# Fitting a nanobody to an integrase surface

An arginine stands on one helix of the target, an integrase from Actinomycetes, with a second arginine one turn behind it and a glutamate one turn ahead. Nearby leucines, aspartates and a short loop complete the site. Every structure and outcome here is a computer prediction, judged where the two proteins meet, and none is measured.

Target: MASYYRRKNGQPVLPRWQHPALTATDPVLRAAARHAQELDQAHDWNPSTTRCVLDGLIMVLTGLPAGERVPLSEVRARPHRWVSRPRLVEVLTDLDLLHDDSIPAIRSWVDHVTSHLTPGFINPVRQWLLVLLDGDTRSRPRSASSIHVYFSCVRPFLDDWVARYDHLREVTRSDIGAALGPLSGSRRATTTNAMRSLYRHQIHRRRRAPARRRTRPGTQPRSRLKSSRNPPEKGTGA

Starting nanobody: DVQLVESGGGLVQPGGSLRLSCAASESIAGIKALAWYRQGPGEQRELVAVITRSGNTEYADSVKGRFTISRDNAKNMVYLLMSNLRPEDTAVYYCNRLNNTPWGQGTQVTVSS

Structure prediction before any mutation:
Amino acid sequence: MASYYRRKNGQPVLPRWQHPALTATDPVLRAAARHAQELDQAHDWNPSTTRCVLDGLIMVLTGLPAGERVPLSEVRARPHRWVSRPRLVEVLTDLDLLHDDSIPAIRSWVDHVTSHLTPGFINPVRQWLLVLLDGDTRSRPRSASSIHVYFSCVRPFLDDWVARYDHLREVTRSDIGAALGPLSGSRRATTTNAMRSLYRHQIHRRRRAPARRRTRPGTQPRSRLKSSRNPPEKGTGA
Amino acid sequence: DVQLVESGGGLVQPGGSLRLSCAASESIAGIKALAWYRQGPGEQRELVAVITRSGNTEYADSVKGRFTISRDNAKNMVYLLMSNLRPEDTAVYYCNRLNNTPWGQGTQVTVSS
């Protein structure tokens, strides 16, 4: 647990604790800097890490209005300081000074990635991704990174299916099996989870359709009641 | 979710003292930073004092040496002892974490001769 800093007269000198953030006129910045000092002492940070964190605190807290929070996107935009970003985020989070603004970005991303699909796929896939984000009565919300991974896993097969089908509802369990067959290892496992999520979402949507009784046995082919009707692809607003 | 309710404000003469109290609806022991803010008439809300879980305190320059923030984790209370009050200390005082939502009603402090 030794500090790398040298000490005066054989005792440690702590020059990183002469940093301008510790004597700033802004009491929020001073409090954040002291908290960073406490984390450094508790976790024995590298001295350059501590300096980077304190520099980062000055950069993100200077001029911040009282009661406002630093957007996570601003912390992520800092070039060449990524090694200290987790520490900077930790300090800001511990003091309730961080605003995670990534949720609006993922909604924009959902709109972007689904816009490349054909009309019969746009709305069902968008709704699936939004259920992953927001959760529903049957599922908890997922992280943005998890949602990106799920879509990435199914995207190649969506590209194939849009060439063959008019609507996502036409994708069968057999189609999913064929997609998973060539895969192995962790890629297959993750893609299987994503496909199950997508397929269960699609089945759940079908059960809301008024075409058949909810308790009816699955032997009545949807083609008899649904052969002339694919659900119309609806616009993004619904 | 922690609700924070301010009290102890009032009318006081210049040079006087007041102690503001902030009662929390649940334990504050895990809250790493608690603060007092104030907002004067027509002004933006400003931070007055902050106290961390470890007991470190920081103050706005305008109140340093006159105000003292403290926390009592056993009673779930945050305090602001205000001494040598000046007319410019007139404001609604708010207790909160270092974030801006939700704000309580605050407690009015008026320093007037």

Numbering runs sequentially along each chain, without an antibody scheme. Each step makes replacements in the template, the best nanobody so far. At the outset, binder Glu58 forms salt bridges with both helix arginines, Arg30 and Arg34.

## Val50 to Leu, Ser54 to Asn, Leu98 to His

How do two CDR2 replacements fare alongside a CDR3 histidine?

Result: The variant is about level by the score, so the template stays. Leu50 only grazes the target, as valine did, and Asn54 preserves serine's hydrogen bond to target Glu38. His98 still packs against target Leu97 but exchanges Leu95 for Val28, so the main contact roles remain filled.

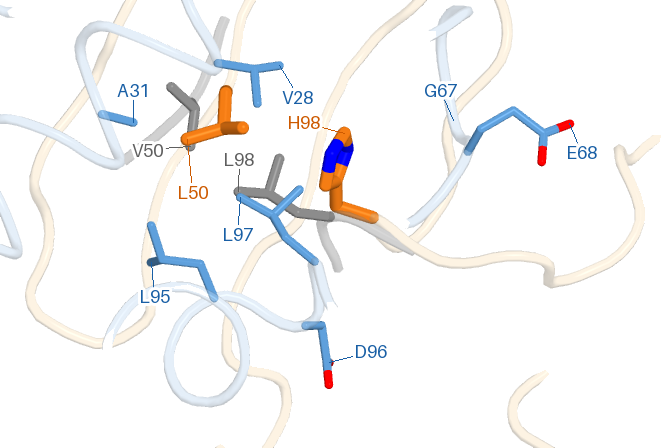
Leu98 to His and Val50 to Leu near target Val28, Ala31 and Leu97, with old side chains gray, new ones orange and target residues blue. Throughout, dashed lines are the polar contacts of just the one model drawn; the text follows the consensus of the predictions, so the two can differ.

## Tyr59 to Trp, Arg97 to Tyr, Leu98 to Met

What follows from changing one CDR2 residue and two in CDR3?

Result: By the score, this design is far inferior, and no reliable pose emerges. Tyr59 bonded to target Arg30 through its backbone, while Leu98 lay against target Leu95 and Leu97. Tyrosine cannot reproduce Arg97's salt bridge to target Asp96, a plausible cost, though no replacement is isolated.

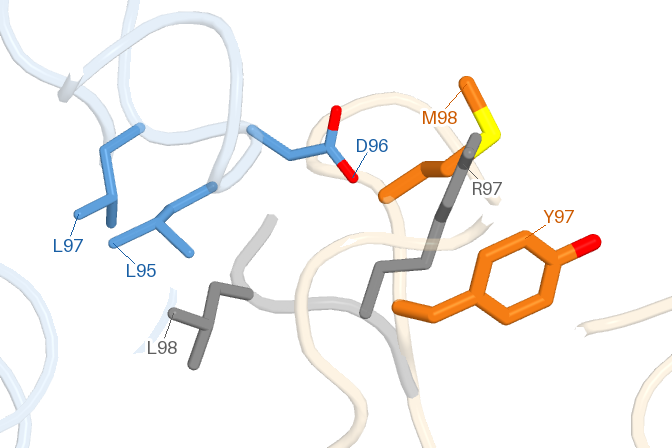
Leu98 to Met and Arg97 to Tyr, overlaid on the template's pose near target Leu95, Asp96 and Leu97.

## Leu98 to Gly

What happens when this CDR3 position has no side chain?

Result: It proves far inferior by the score, with no dependable placement. Glycine removes the nonpolar bulk that met target Leu95 and Leu97 and may loosen the loop. Since histidine was tolerated, the need is probably for a space-filling side chain.

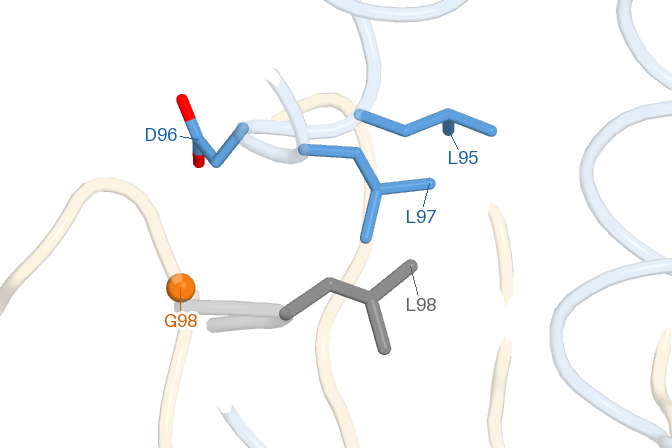
Leu98 to Gly, overlaid on the template's pose near target Leu95, Asp96 and Leu97.

## Ala33 to Ser

Does adding a hydroxyl in CDR1 matter?

Result: The score is essentially unchanged, and alanine stays. Both small residues brush target Leu95, with serine also brushing Asp96. Binder Lys32 trades its salt bridge to target Asp94 for a hydrogen bond to the Thr93 backbone, apparently an even exchange.

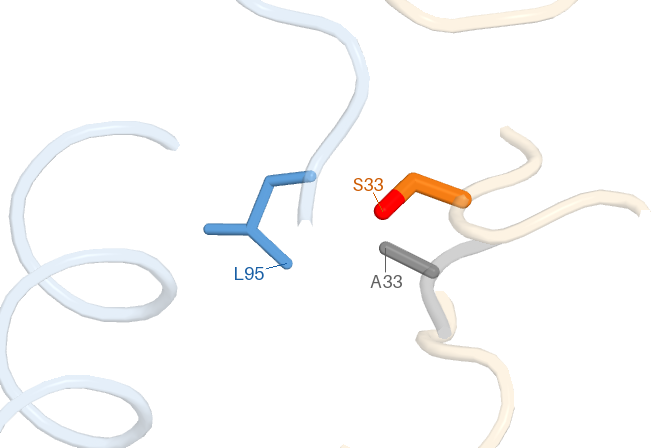
Ala33 to Ser beside target Leu95.

## Asn56 to Arg, Asn100 to Tyr

How do larger residues fare in CDR2 and CDR3?

Result: The pair is far inferior by the score and leaves the pose uncertain. Asn56 packed against target Arg34 and hydrogen-bonded to Glu38, whereas Asn100 only skimmed target Gly67. An arginine might be repelled by Arg34, but the tyrosine could also be responsible.

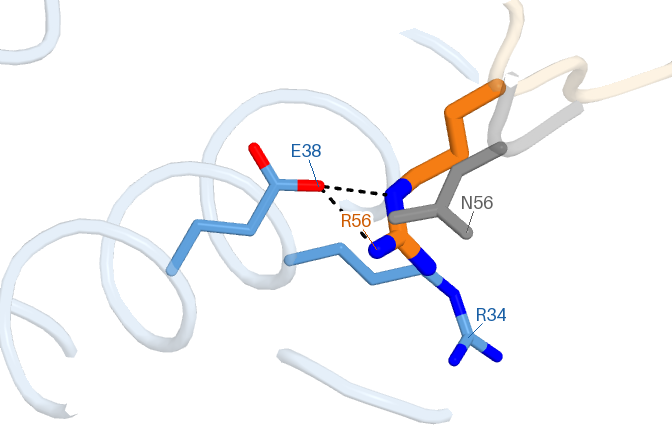
Asn56 to Arg near target Arg34 and Glu38.

## Ser54 to Tyr

What does an aromatic ring do at this CDR2 position?

Result: Tyrosine is inferior by the score, and its complex cannot be placed with confidence. Serine and asparagine both hydrogen-bonded to target Glu38. The ring probably carries its hydroxyl too far out to do the same.

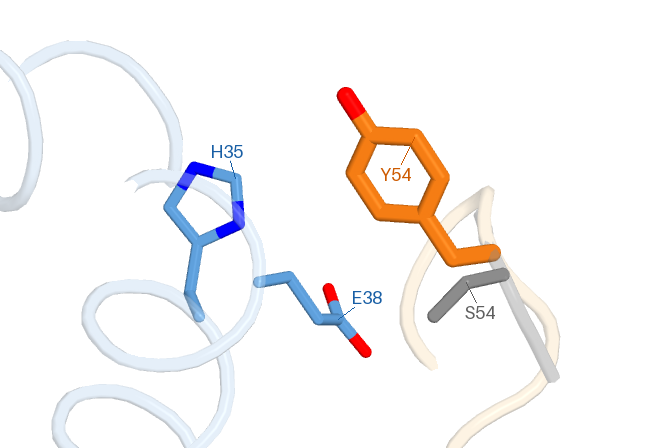
Ser54 to Tyr near target His35 and Glu38.

## Lys32 to Arg, Tyr59 to Lys, Leu98 to Phe

What comes of one replacement in each CDR?

Result: A design far inferior by the score emerges, without a trustworthy pose. The original residues supplied a salt bridge to target Asp94, a backbone bond to Arg30 and packing against Leu95 and Leu97. Each could in principle survive these replacements, so the contacts do not identify the cause.

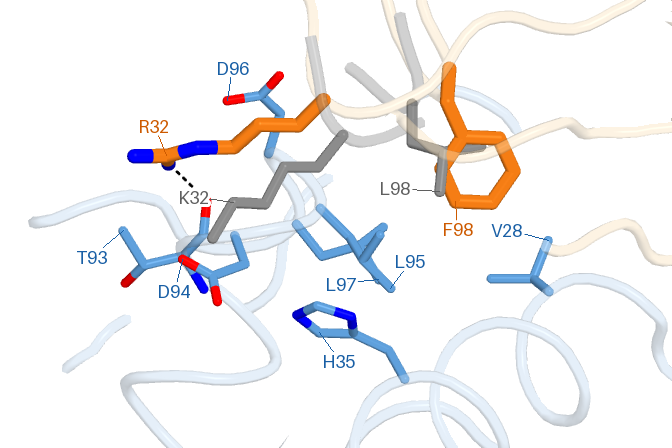
Leu98 to Phe and Lys32 to Arg near target Asp94, Leu95 and Leu97.

## Thr52 to Tyr

How does tyrosine fare in place of this CDR2 threonine?

Result: The score marks it as far inferior, and no convincing pose is found. Threonine had no consistent target contact to lose, which suggests that the ring is too large for the space.

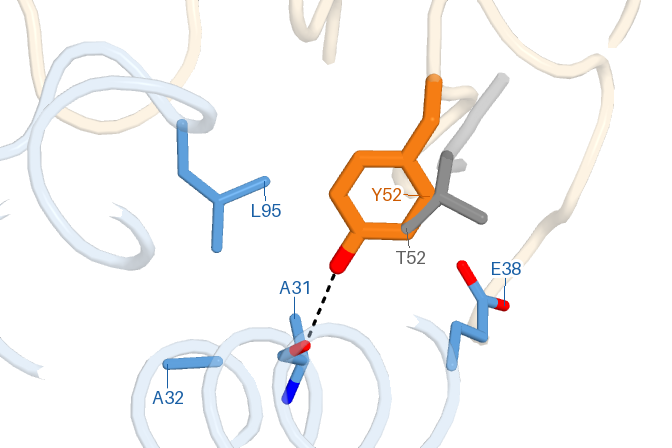
Thr52 to Tyr near target Ala31, Glu38 and Leu95.

## Thr52 to Val, Asn99 to Ser

What about valine there, together with a CDR3 serine?

Result: This design is superior by the score and becomes the template. Valine, threonine's size but nonpolar, packs against target Leu95. Where Asn99 made only glancing contacts, serine rests against target Arg69 and hydrogen-bonds to Asp96. Either replacement may account for the gain, which comes despite binder Lys32 losing its salt bridge.

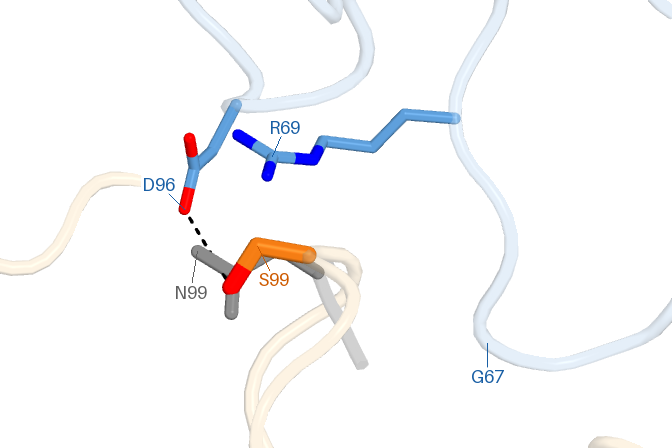
Asn99 to Ser near target Gly67, Arg69 and Asp96.

## Ala33 to Phe, Arg97 to Lys

How does a CDR1 ring combine with a different positive residue in CDR3?

Result: The combination is far inferior by the score, with no credible placement. In this template, Ala33 and Arg97 only lightly touch target Leu95 and Asp96, respectively. Phenylalanine may crowd a spot where alanine and serine fit, although lysine's shorter reach could contribute.

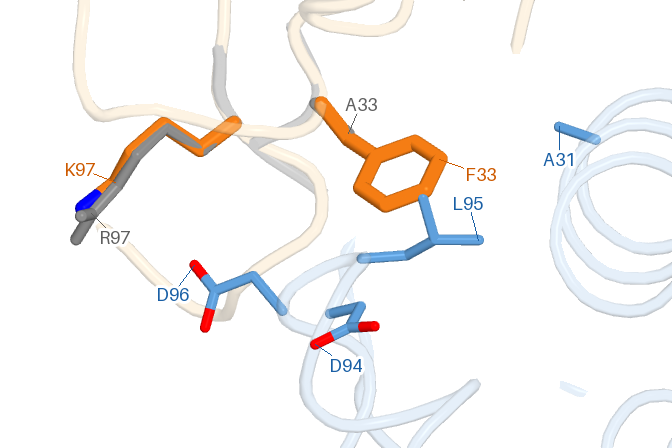
Ala33 to Phe and Arg97 to Lys, overlaid on the template's pose near target Leu95 and Asp96.

## Gly55 to Lys

What does an added positive charge do in CDR2?

Result: Far superior by the score, this variant takes over as the template. Glycine had no stable contact, and lysine merely grazes target Arg34, so direct contact explains little. The loop may instead settle differently: binder Val52 gains packing against target His35, and binder Asn56 shifts its hydrogen bond from target Glu38 to the Ala31 backbone. The salt bridge from binder Lys32 to target Asp94 also returns.

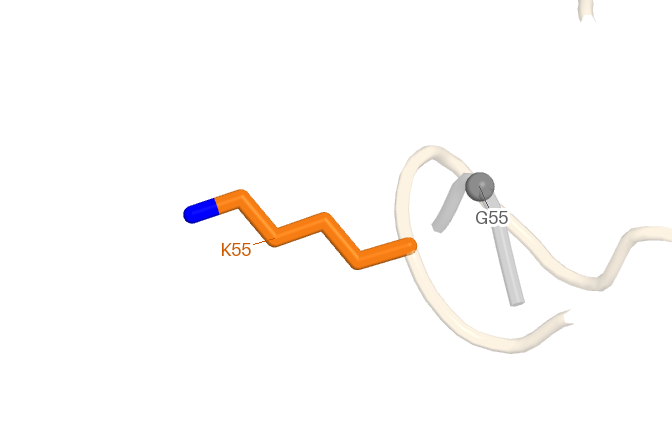
Gly55 to Lys, with no target residue near enough to draw.

## Thr57 to Ile

Does a nonpolar side chain matter at this CDR2 position?

Result: The two designs are comparable by the score, so the template is kept. Both residues hydrogen-bond to target Arg34 through their backbone, which probably makes the side chain less important.

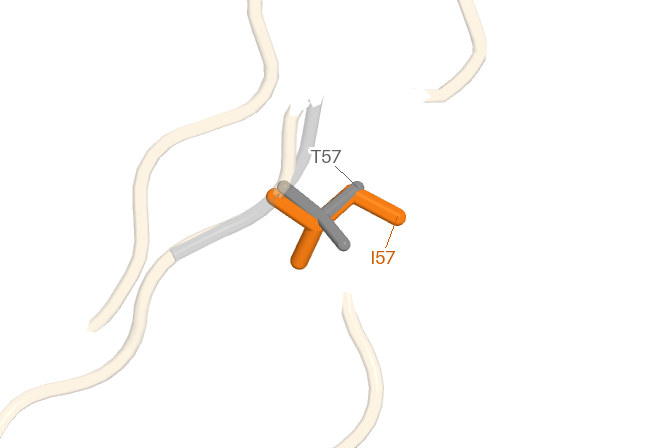
Thr57 to Ile, with no target residue within drawing range.

## Thr57 to Ile, Asn100 to Gly, Thr101 to Pro

What if that isoleucine comes with glycine and proline in CDR3?

Result: The trio is superior by the score, and all three carry forward. Ile57 loses the Arg34 bond, Gly100 keeps asparagine's backbone-to-backbone bond with target Gly67, and position 101 still makes no lasting contact. Binder Arg97 gains packing against target Asp96, and binder Ser99 bonds to that residue's backbone. Since isoleucine alone changed little, a reshaped CDR3 is the likelier explanation.

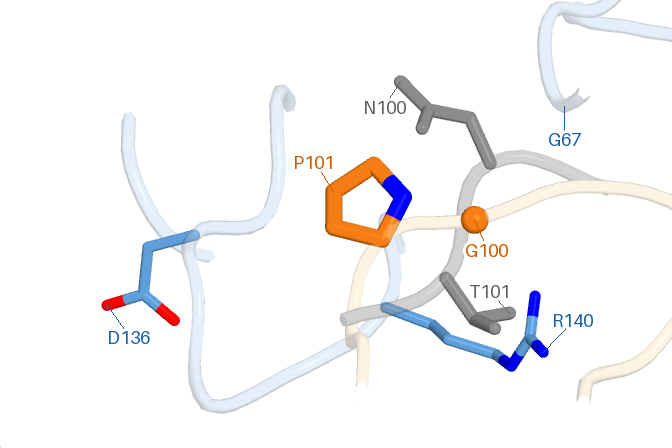
Asn100 to Gly and Thr101 to Pro near target Gly67, Asp136 and Arg140, with the earlier binder overlaid on the variant's pose.

## Val50 to Arg, Pro101 to Leu

How does a CDR2 arginine fare with a CDR3 leucine?

Result: By the score the variant is far inferior, and its pose is unresolved. Val50 lightly touched nonpolar target Pro27 and Ala31, likely poor surroundings for a charge. Pro101 had no persistent contact, but removing it may relax the loop.

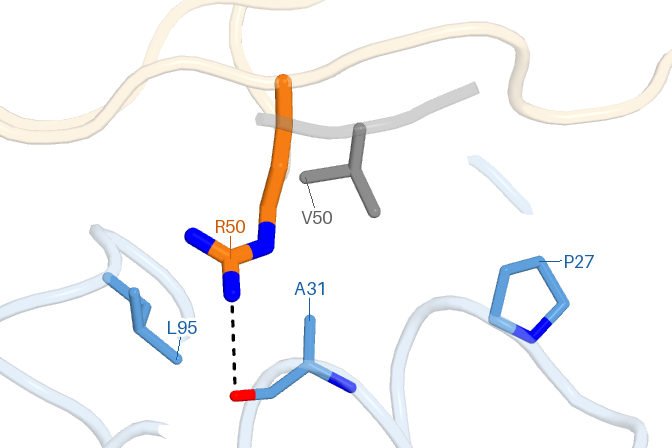
Val50 to Arg near target Pro27, Ala31 and Leu95.

## Asn56 to Trp, Pro101 to Trp, Pro102 to Asp

What do two tryptophans and an aspartate bring?

Result: They give a design far inferior by the score, so the template stands. Trp56 still packs against target Arg34 but loses asparagine's bond to the Ala31 backbone. Trp101 newly meets target Arg69, Asp102 stays out of regular contact, and binder Lys55 gains a salt bridge to target Glu38. The lost bond and two lost prolines may outweigh these additions.

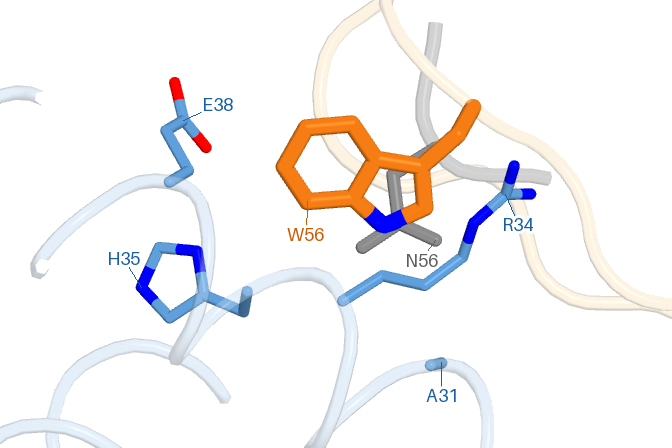
Asn56 to Trp near target Ala31, Arg34, His35 and Glu38.

## What this target wants

The best design carries Val52, Lys55, Ile57, Ser99, Gly100 and Pro101. It is far superior to the start by the score, with a confidently predicted interface.

Final nanobody: DVQLVESGGGLVQPGGSLRLSCAASESIAGIKALAWYRQGPGEQRELVAVIVRSKNIEYADSVKGRFTISRDNAKNMVYLLMSNLRPEDTAVYYCNRLSGPPWGQGTQVTVSS

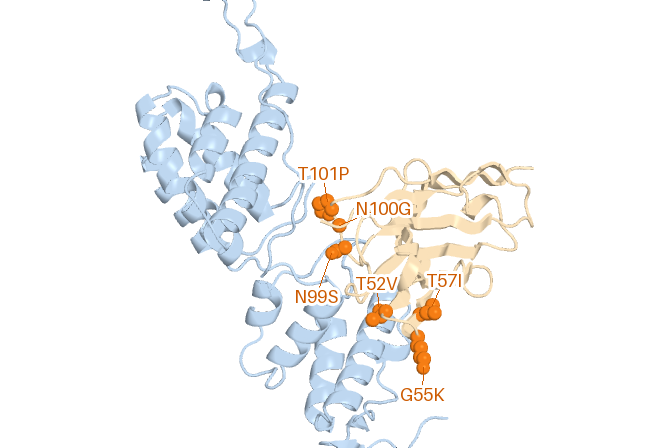
The final complex, with the target pale blue, the binder pale orange and side chains that differ from the start as orange spheres.

The predictions favor matched charges around a nonpolar patch. Binder Glu58 pairs with target Arg30 and Arg34, while binder Lys32, Arg53 and Arg97 pair with target Asp94, Glu38 and Asp96, respectively. Small binder residues Ala33 and Val52 meet target Leu95, and binder Leu47 and Leu98 cover target Pro27, Val28 and Leu97.

The models also favor compact polar side chains at binder positions 54, 56 and 99, and lysine at 55. Gly100 and Pro101 appear to suit the approach to target Gly67, against which framework Tyr37 and Trp103 pack.

The clearest things to avoid are glycine at 98 and tyrosine at 52 or 54, each unfavorable alone. Bulk at 33 or 56, charge at 50 and replacement of Arg97 or Pro101 are also suspect, though seen only in combination.